# Reshaping a nanobody against an archaeal Toprim domain protein

Target sequence: MPSIYLNRLSKEERRKLEIYRDLESLAYEMNLTLDAVIVEGSHDKATLKSLGFKIPILQVSCGRTFNQIVDDMVEKFKKVAILTDFDEEGERISRKLTELMERGGVKVDSFYRNSFKKLMKEAGLTTLESIYTLKQELFSRT

Starting nanobody: DVQLQASGGGSVQAGGSLRLSCVASQNYDWKDFWGWYRQVPGSQRERVALINQRTFREAGSVEGRFTISRDNAKNSIYLQMNNLKPEDSAVYYCRANPKPIYWGQGTQVTVSS

Co-folded model of the target and the binder:
């Protein structure tokens, strides 16, 4: 399938394309400044890999408490970001993990979460894995 | 490689302001963020502010007291620092993405109480 869709994008699709590329750029900056990033699940991990993350991506494990996750992390990482979903539940998880990690001596950087949140809101997205769906809509014609 | 030089540091009393400048050594076609970072001896370098090239965005940072801006014609970014506090004392560095990472020399900011 020839890829000529870019010159036919609507104004809204072009705006979403710019937002997607800003998310990629933010991922590159996070690779340079963080030790790791935490997401909710395996689809979120795959989504971040597709954005270009090269640092460890850790997921909230099923069957493990937040304390157990944090205990493993304090031995390995000093500065992290939390990219759980931007809905009510994801924000709750982010607040709880932040509390536990900072109590354990891990610095949680909120700037990248807030930047993702702003960019995703402009694209009408609240779940991290929906970034992958957006990528497919913008770049796939198969 | 892009070489970057931060300037505009100095001494100021708490509550004062400073404006830092950063000029790239060449007109670099970069797709990513420019950033301001700071470091106190014995600590890790920390990010202060980021701005990107796709949209001309100013971002607040450090409790809303610092504003990053960009002048594409001069291949430069700026950091306006207001209401400075002694804990803002550090060497400030700038960087433009992407690679390789080159921090260069920074500019010292000293805030007295």
């Amino acid at each position: 399938m020839p890829s000529i869709y870019l010159n036919r994008l609507s104004k809204e699709e072009r705006r979403k394309l710019e937002i997607y590329r800003d998310l990629e750029s933010l991922a590159y900056e996070m690779n340079l400044t963080l030790d790791a990033v935490i997401v909710e699940g395996s689809h979120d991990k795959a989504t971040l890999k597709s954005l270009g993350f090269k640092i460890p991506i850790l997921q909230v494990s099923c069957g493990r408490t937040f304390n157990q996750i944090v205990d493993d992390m304090v031995e390995k990482f000093k500065k992290v970001a939390i990219l759980t979903d931007f809905d009510e539940e994801g924000e709750r998880i982010s607040r709880k993990l932040t509390e536990l990690m900072e109590r354990g001596g891990v610095k949680v950087d909120s700037f990248y979460r807030n930047s993702f949140k702003k960019l995703m809101k402009e694209a009408g997205l609240t779940t991290l894995e929906s970034i992958y769906t957006l990528k497919q809509e913008l770049f796939s014609r198969t | 490689d892009v070489q970057l030089q931060a300037s505009g540091g100095g001494s100021v009393q708490a509550g004062g302001s400073l404006r830092l400048s950063c000029v790239a050594s060449q007109n670099y076609d970069w797709k990513d963020f420019w950033g301001w970072y700071r470091q106190v001896p014995g600590s890790q370098r920390e990010r202060v502010a980021l701005i990107n090239q796709r949209t001309f965005r100013e971002a607040g940072s450090v409790e809303g007291r610092f504003t990053i801006s960009r002048d594409n014609a001069k291949n430069s970014i700026y950091l306006q620092m207001n209401n400075l506090k002694p804990e803002d004392s550090a060497v400030y560095y700038c960087r433009a993405n992407p690679k390789p990472i080159y921090w260069g020399q920074g500019t010292q900011v000293t805030v007295s109480s």

The target was a Toprim domain-containing protein from unclassified Candidatus Bathyarchaeota, possibly just one domain of it. Its site was mostly helical, with acidic Asp22, Glu29 and Glu122 set among nonpolar Leu26, Leu32 and Phe111. The nanobody approached with all three binding loops (CDRs) and part of its framework.

Every structure and every change in binding described here was computed, and none was measured. Numbering runs sequentially along each chain, without an antibody scheme. Replacements were always in the nanobody, and each variant was compared with the baseline, the best design up to that point.

## F33I, R54Q, R57E and I101V

We begin across all three loops. The nanobody's Phe33 lay against target Ser25 and Leu26, Arg54 hydrogen-bonded to Ser25 and the Arg21 backbone, Arg57 paired with Glu122, and Ile101 touched Leu32.

The variant ranked lower and could not be placed reliably. Putting a negative charge opposite Glu122 may have contributed.

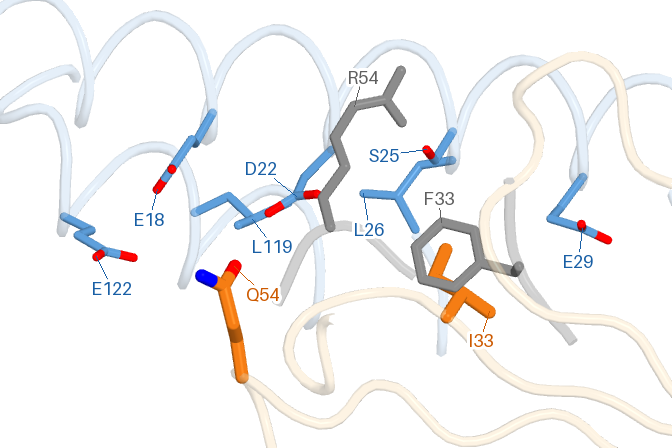
F33I and R54Q near target Ser25, Leu26 and Glu29, with old side chains gray, new ones orange and target residues blue. Throughout, dashed lines are the polar contacts of just the one model drawn; the description keeps to bonds found in a majority of the models.

## K31L, R54K and R95Y

Lys31 in CDR1 grazed target Ser25, Arg54 in CDR2 held Arg21 and Ser25, and Arg95 in CDR3 formed a salt bridge with Glu29.

Predicted affinity was lower, with no dependable pose. Tyrosine could not have kept that salt bridge, a plausible cost.

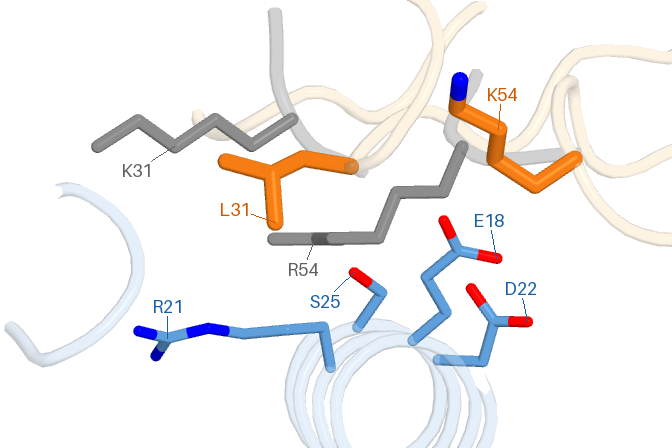
R54K and K31L beside target Glu18, Arg21, Asp22 and Ser25.

## K31N, N52D, T55I and N97K

Here Asn52 hydrogen-bonded to target Asp22. The others made only glancing contacts: Lys31 with Ser25, Thr55 with Glu18 and Asp22, and Asn97 with Tyr28 and Glu29.

This combination was predicted to bind worse, and its placement was uncertain. The new aspartate might have repelled Asp22.

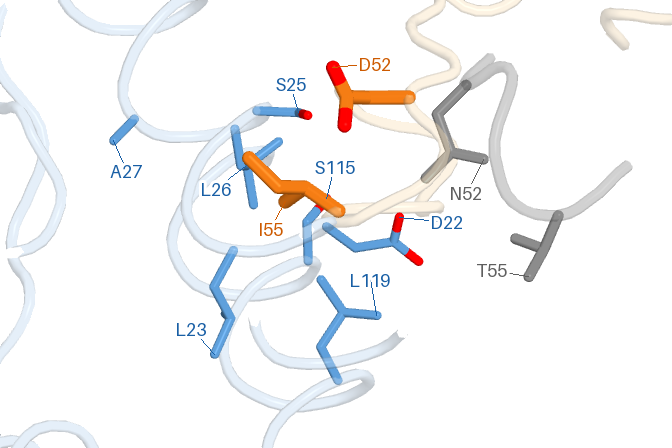
T55I and N52D near target Asp22, Ser25 and Leu26.

## F33R, R54Y and R95D

These replacements met Phe33 on target Ser25 and Leu26, Arg54 on Arg21 and Ser25, and Arg95 on Glu29.

The design ranked lower. No trustworthy pose emerged, but exchanging attraction to Glu29 for repulsion was a likely liability.

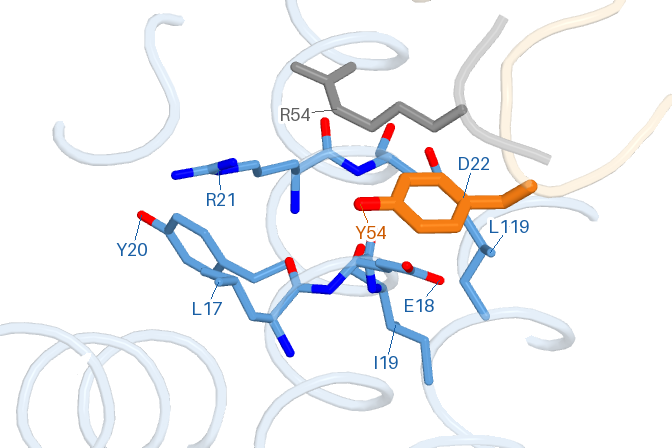
R54Y beside target Glu18, Arg21 and Asp22.

## Q53G, R57V and P100G

Neither Gln53 in CDR2 nor Pro100 in CDR3 touched the target steadily, while Arg57 had its salt bridge to Glu122.

Predicted affinity was far higher, and all three replacements entered the baseline. The pose shifted. Gly100's backbone hydrogen-bonded to target Tyr28, Val57 brushed Phe111, and Arg54 now bridged Asp22 and Glu122. Framework Tyr37 lost its hydrogen bond to Glu29. The glycines may have let the loops settle differently, though no replacement was tested alone.

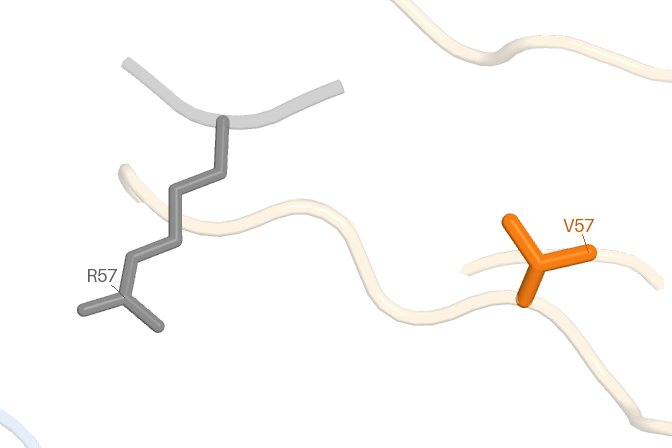
R57V, with no target residue close enough to be drawn.

## L50Y, R54F and P98L

In this pose, the nanobody's Leu50 rested on target Glu29 and Phe111. Arg54 touched Leu119 alongside its two salt bridges, and Pro98 skimmed Tyr28.

The variant was predicted to bind much worse and had no convincing placement. Phenylalanine offered the two acids no positive charge, which probably hurt.

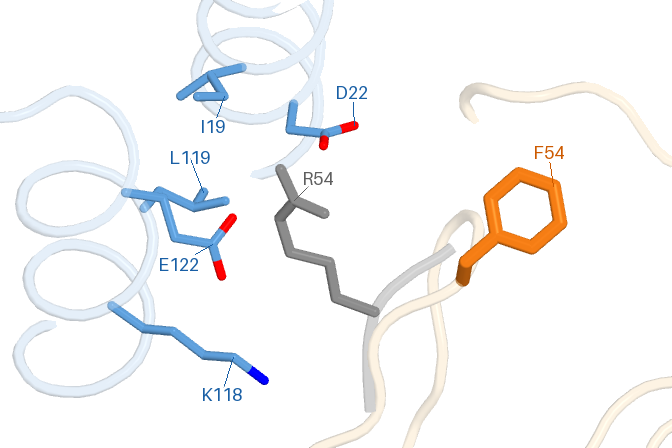
R54F among target Asp22, Leu119 and Glu122.

## D32A, F33V and N97T

Asp32 in CDR1 had no steady partner, while Phe33 covered target Ser25, Leu26 and Glu29. Asn97 lay against Tyr28 and Leu32 and hydrogen-bonded to Glu29.

The trio ranked higher and was carried forward. Val33 kept Ser25 and Glu29, Thr97 kept Leu32, and Ala32 stayed out of contact. The nanobody's Asn52 gained hydrogen bonds to Ser25 and the Asp22 backbone, so a smaller neighbor may have let CDR2 sit closer.

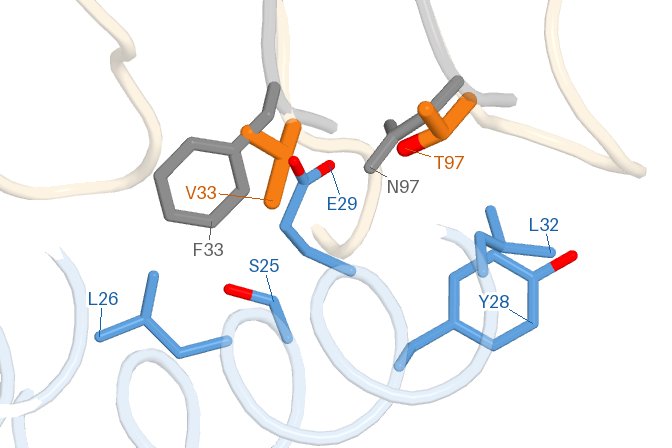
F33V and N97T along target Ser25, Tyr28, Glu29 and Leu32.

## F56L, R95I, T97F and G100E

Phe56 in CDR2 nestled among target Leu26, Phe111, Ser115, Lys118 and Leu119. In CDR3, Arg95 paired with Glu29, Thr97 touched Leu32, and Gly100 bonded to Tyr28.

Predicted affinity was much lower, and the pose was unresolved. Losing a positive charge and adding a negative one near Glu29 could have been responsible.

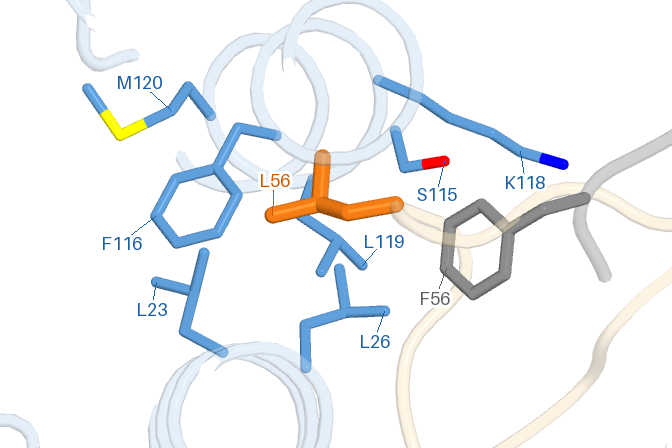
F56L near target Leu26, Ser115, Lys118 and Leu119.

## N52V, E58Y and P98L

Asn52 made its hydrogen bonds to target Ser25 and the Asp22 backbone. Glu58 only brushed Phe111, as Pro98 did Tyr28.

This variant ranked far lower. Val52 lay against Asp22 and Leu26 without those bonds, and Tyr58 and Leu98 remained marginal. Gly53 and Arg54 also lost their bonds to Asp22, although Arg54 gained Glu18. In this setting, little seemed to make up for the weakened hold on Asp22.

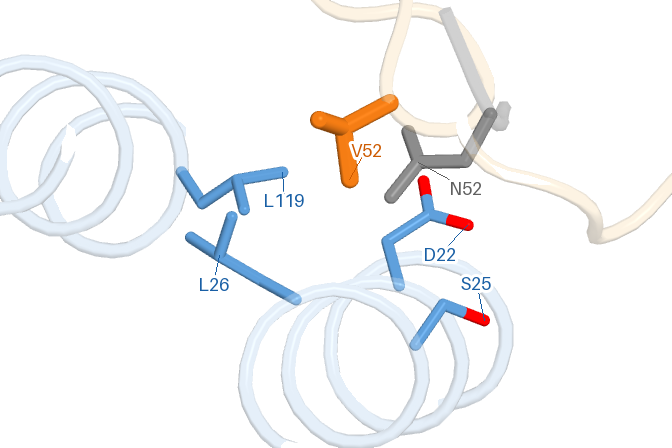
N52V beside target Asp22, Ser25 and Leu26.

## V33W, R54G and T55D

Val33 sat on target Ser25 and Glu29, Arg54 bridged Asp22 and Glu122, and Thr55's backbone hydrogen-bonded to Lys118.

The design was predicted to bind far worse, without a reliable pose. Tryptophan may have crowded the helix, while glycine gave up both salt bridges.

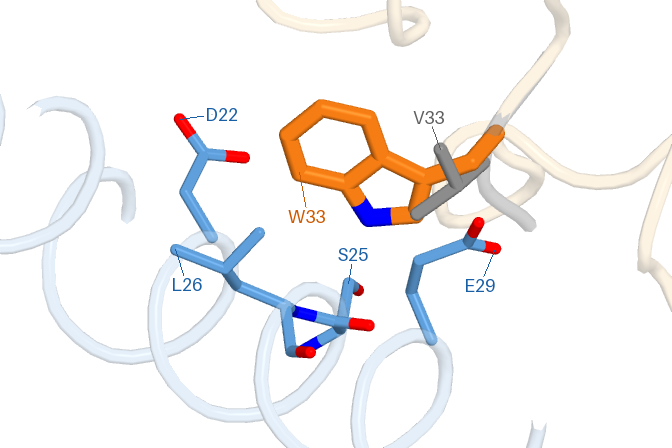
V33W facing target Ser25, Leu26 and Glu29.

## R95Q, T97S and I101P

Now consider CDR3 alone, where Arg95 paired with target Glu29, and Thr97 and Ile101 both touched Leu32.

Predicted affinity came out much lower. Gln95 hardly reached Glu29, Ser97 hydrogen-bonded to it, and Pro101 had no steady contact. One new hydrogen bond apparently could not offset losing a salt bridge and the nonpolar cover on Leu32.

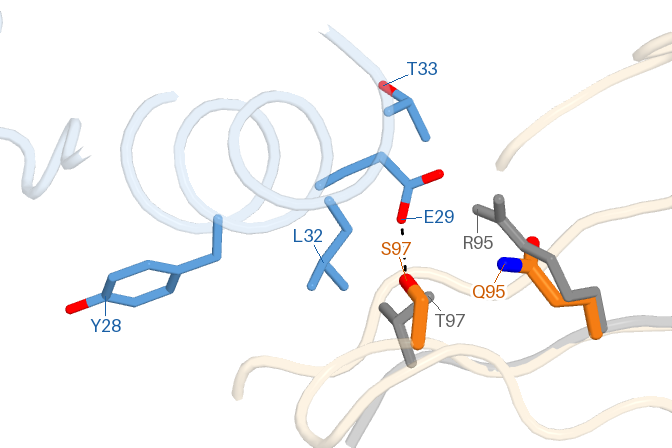
T97S and R95Q near target Glu29, Leu32 and Thr33.

## R54K, T55L, F56G and G100E

Arg54 held target Asp22 and Glu122, and Phe56 filled the patch around Phe111 and Leu119. The backbones of Thr55 and Gly100 bonded to Lys118 and Tyr28, respectively.

The variant ranked much lower. Leu55 settled on Lys118 and Leu119, and Gly56 took over the backbone bond, but Glu100 only skimmed Tyr28 and Leu32. Lys54 found no steady partner, suggesting that charge alone could not substitute for arginine's reach and forked tip.

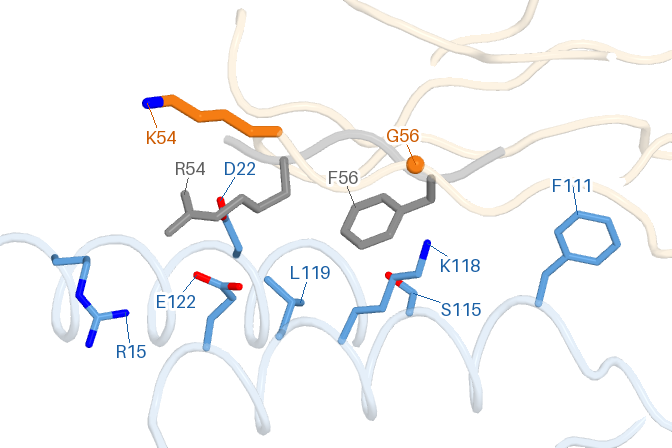
F56G and R54K near target Asp22, Phe111, Lys118 and Glu122.

## W30G, R54S and T55V

Trp30 in CDR1 leaned on target Arg21, Arg54 spanned the same two acids, and Thr55 bonded to Lys118.

Together these were predicted to bind far worse. Val55 preserved the backbone bond, but Gly30 lost contact and Ser54 scarcely reached the acids, making those two the likelier causes.

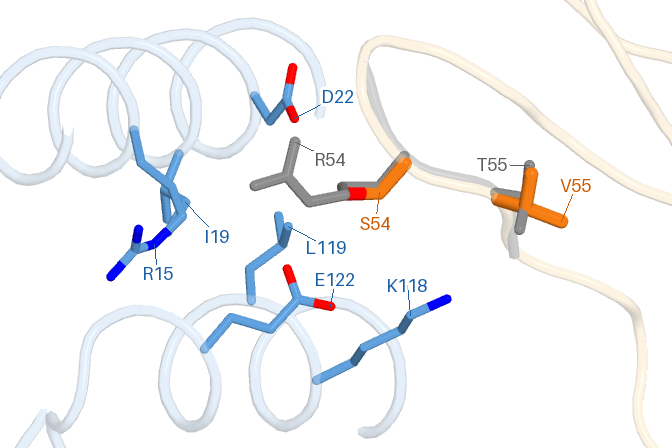
R54S and T55V near target Asp22, Lys118 and Glu122.

## K31H, N52H, R54I and R95N

Lys31 sat close to the like-charged target Arg21, and Asn52 bonded to Asp22 and Ser25. Arg54 and Arg95 supplied salt bridges to Asp22, Glu122 and Glu29.

Predicted affinity was far lower, and placement was doubtful. Removing both arginines probably outweighed any relief from repulsion.

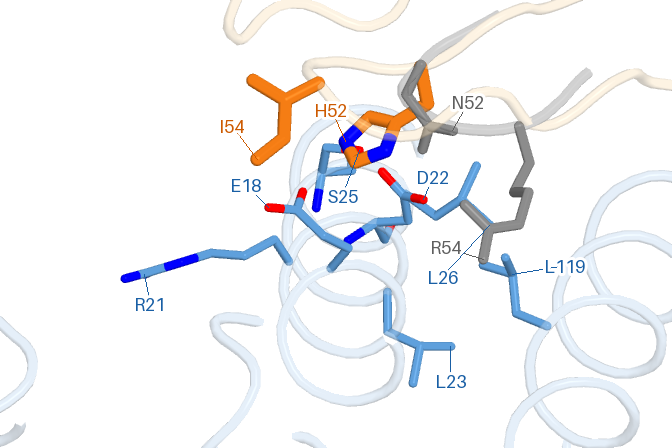
N52H and R54I around target Arg21, Asp22 and Ser25.

## K31R, N52V, T55V and F56T

Again Lys31 faced target Arg21, and Asn52 held Asp22 and Ser25. Thr55 bonded to Lys118, and Phe56 occupied the nonpolar patch.

This variant was predicted to bind better and became the baseline. Arg31 formed a salt bridge with Asp22, lay along Arg21, and made backbone-mediated hydrogen bonds with Glu18 and Ser25. Val52 touched Asp22, Val55 covered Lys118 and Leu119, and Thr56's backbone bonded to Lys118. Framework Arg47 gained bonds to Glu29 and Tyr112.

Notice that N52V and T55V had each appeared in a lower-ranked variant. Arg31 may have supplied the hold on Asp22 that the earlier Val52 design lacked, but its contribution was not isolated.

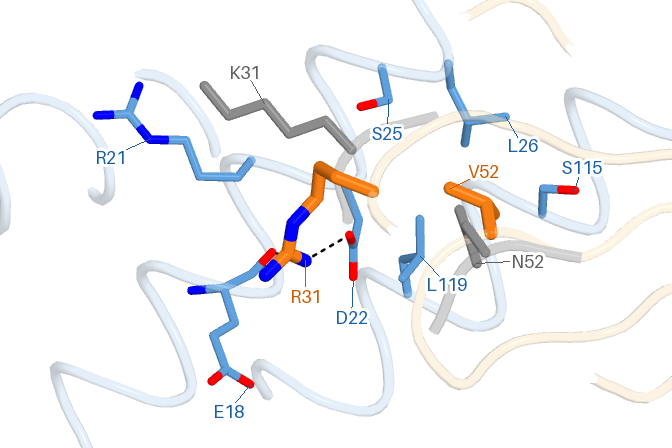
K31R and N52V beside target Glu18, Arg21, Asp22 and Ser25.

## V33Q, V57Y, A59F and R95Y

Val33 now touched target Ser25, Leu26 and Glu29. Val57 and Ala59 flanked Phe111, with Val57 also reaching Asn114 and Ser115, while Arg95 hydrogen-bonded to Thr33.

The design ranked far lower, with no credible pose. Two added rings may have overfilled the space around Phe111.

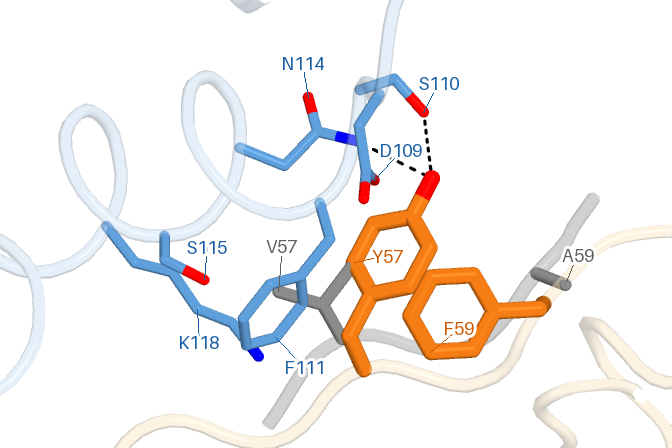
V57Y and A59F near target Phe111, Asn114 and Ser115.

## V33R, L50I and V55I

Val33 lay on target Ser25, Leu26 and Glu29, Leu50 on Phe111, and Val55 on Lys118 and Leu119.

Much lower predicted affinity followed, again with an uncertain pose. Arginine may have been too long for position 33, though the isoleucines could also have disturbed the fit.

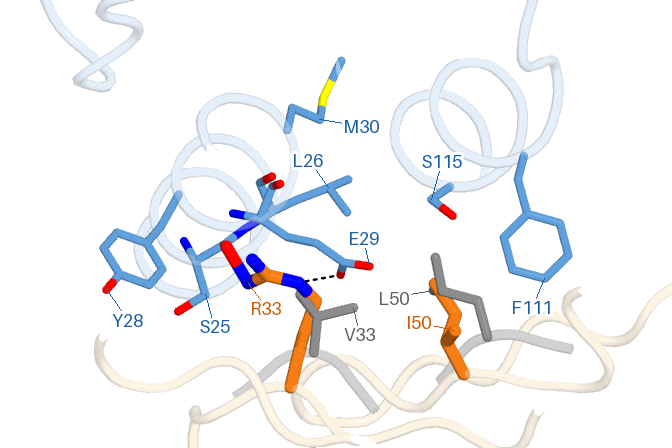
V33R and L50I near target Leu26, Glu29 and Phe111.

## What this target wanted from a binder

The best design combined Q53G, R57V and P100G with D32A, F33V and N97T, then K31R, N52V, T55V and F56T. It ranked far higher than the start, and its interface was predicted with confidence.

Final nanobody: DVQLQASGGGSVQAGGSLRLSCVASQNYDWRAVWGWYRQVPGSQRERVALIVGRVTVEAGSVEGRFTISRDNAKNSIYLQMNNLKPEDSAVYYCRATPKGIYWGQGTQVTVSS

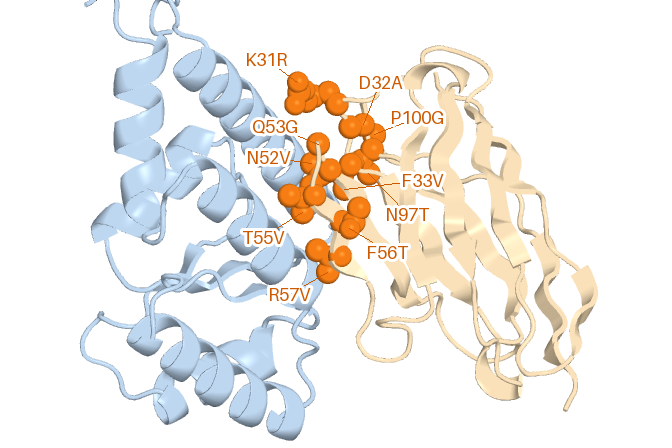
The final complex, with the target pale blue, the nanobody pale orange and side chains that differ from the start as orange spheres.

The predictions favored arginines facing the target's acids: Arg31 at Asp22, Arg47 at Glu29 and Asp109, and Arg54, finally, at Glu18. Arg95 ended up bonded to target Thr33. Every variant replacing Arg54 or Arg95 ranked lower, although always with other changes present.

Elsewhere they favored compact, largely nonpolar side chains on the nanobody: Val33 on Leu26, Val52 against Asp22, Val55 on Leu119, Leu50, Val57 and Ala59 around Phe111, and Thr97 and Ile101 on Leu32. Thr56 and Gly100 contributed backbone bonds to Lys118 and Tyr28.

Since replacements came in groups, the cautions remain inferences. The predictions argued against long or bulky residues at nanobody position 33, extra rings around target Phe111, and new negative charges near the target's acids.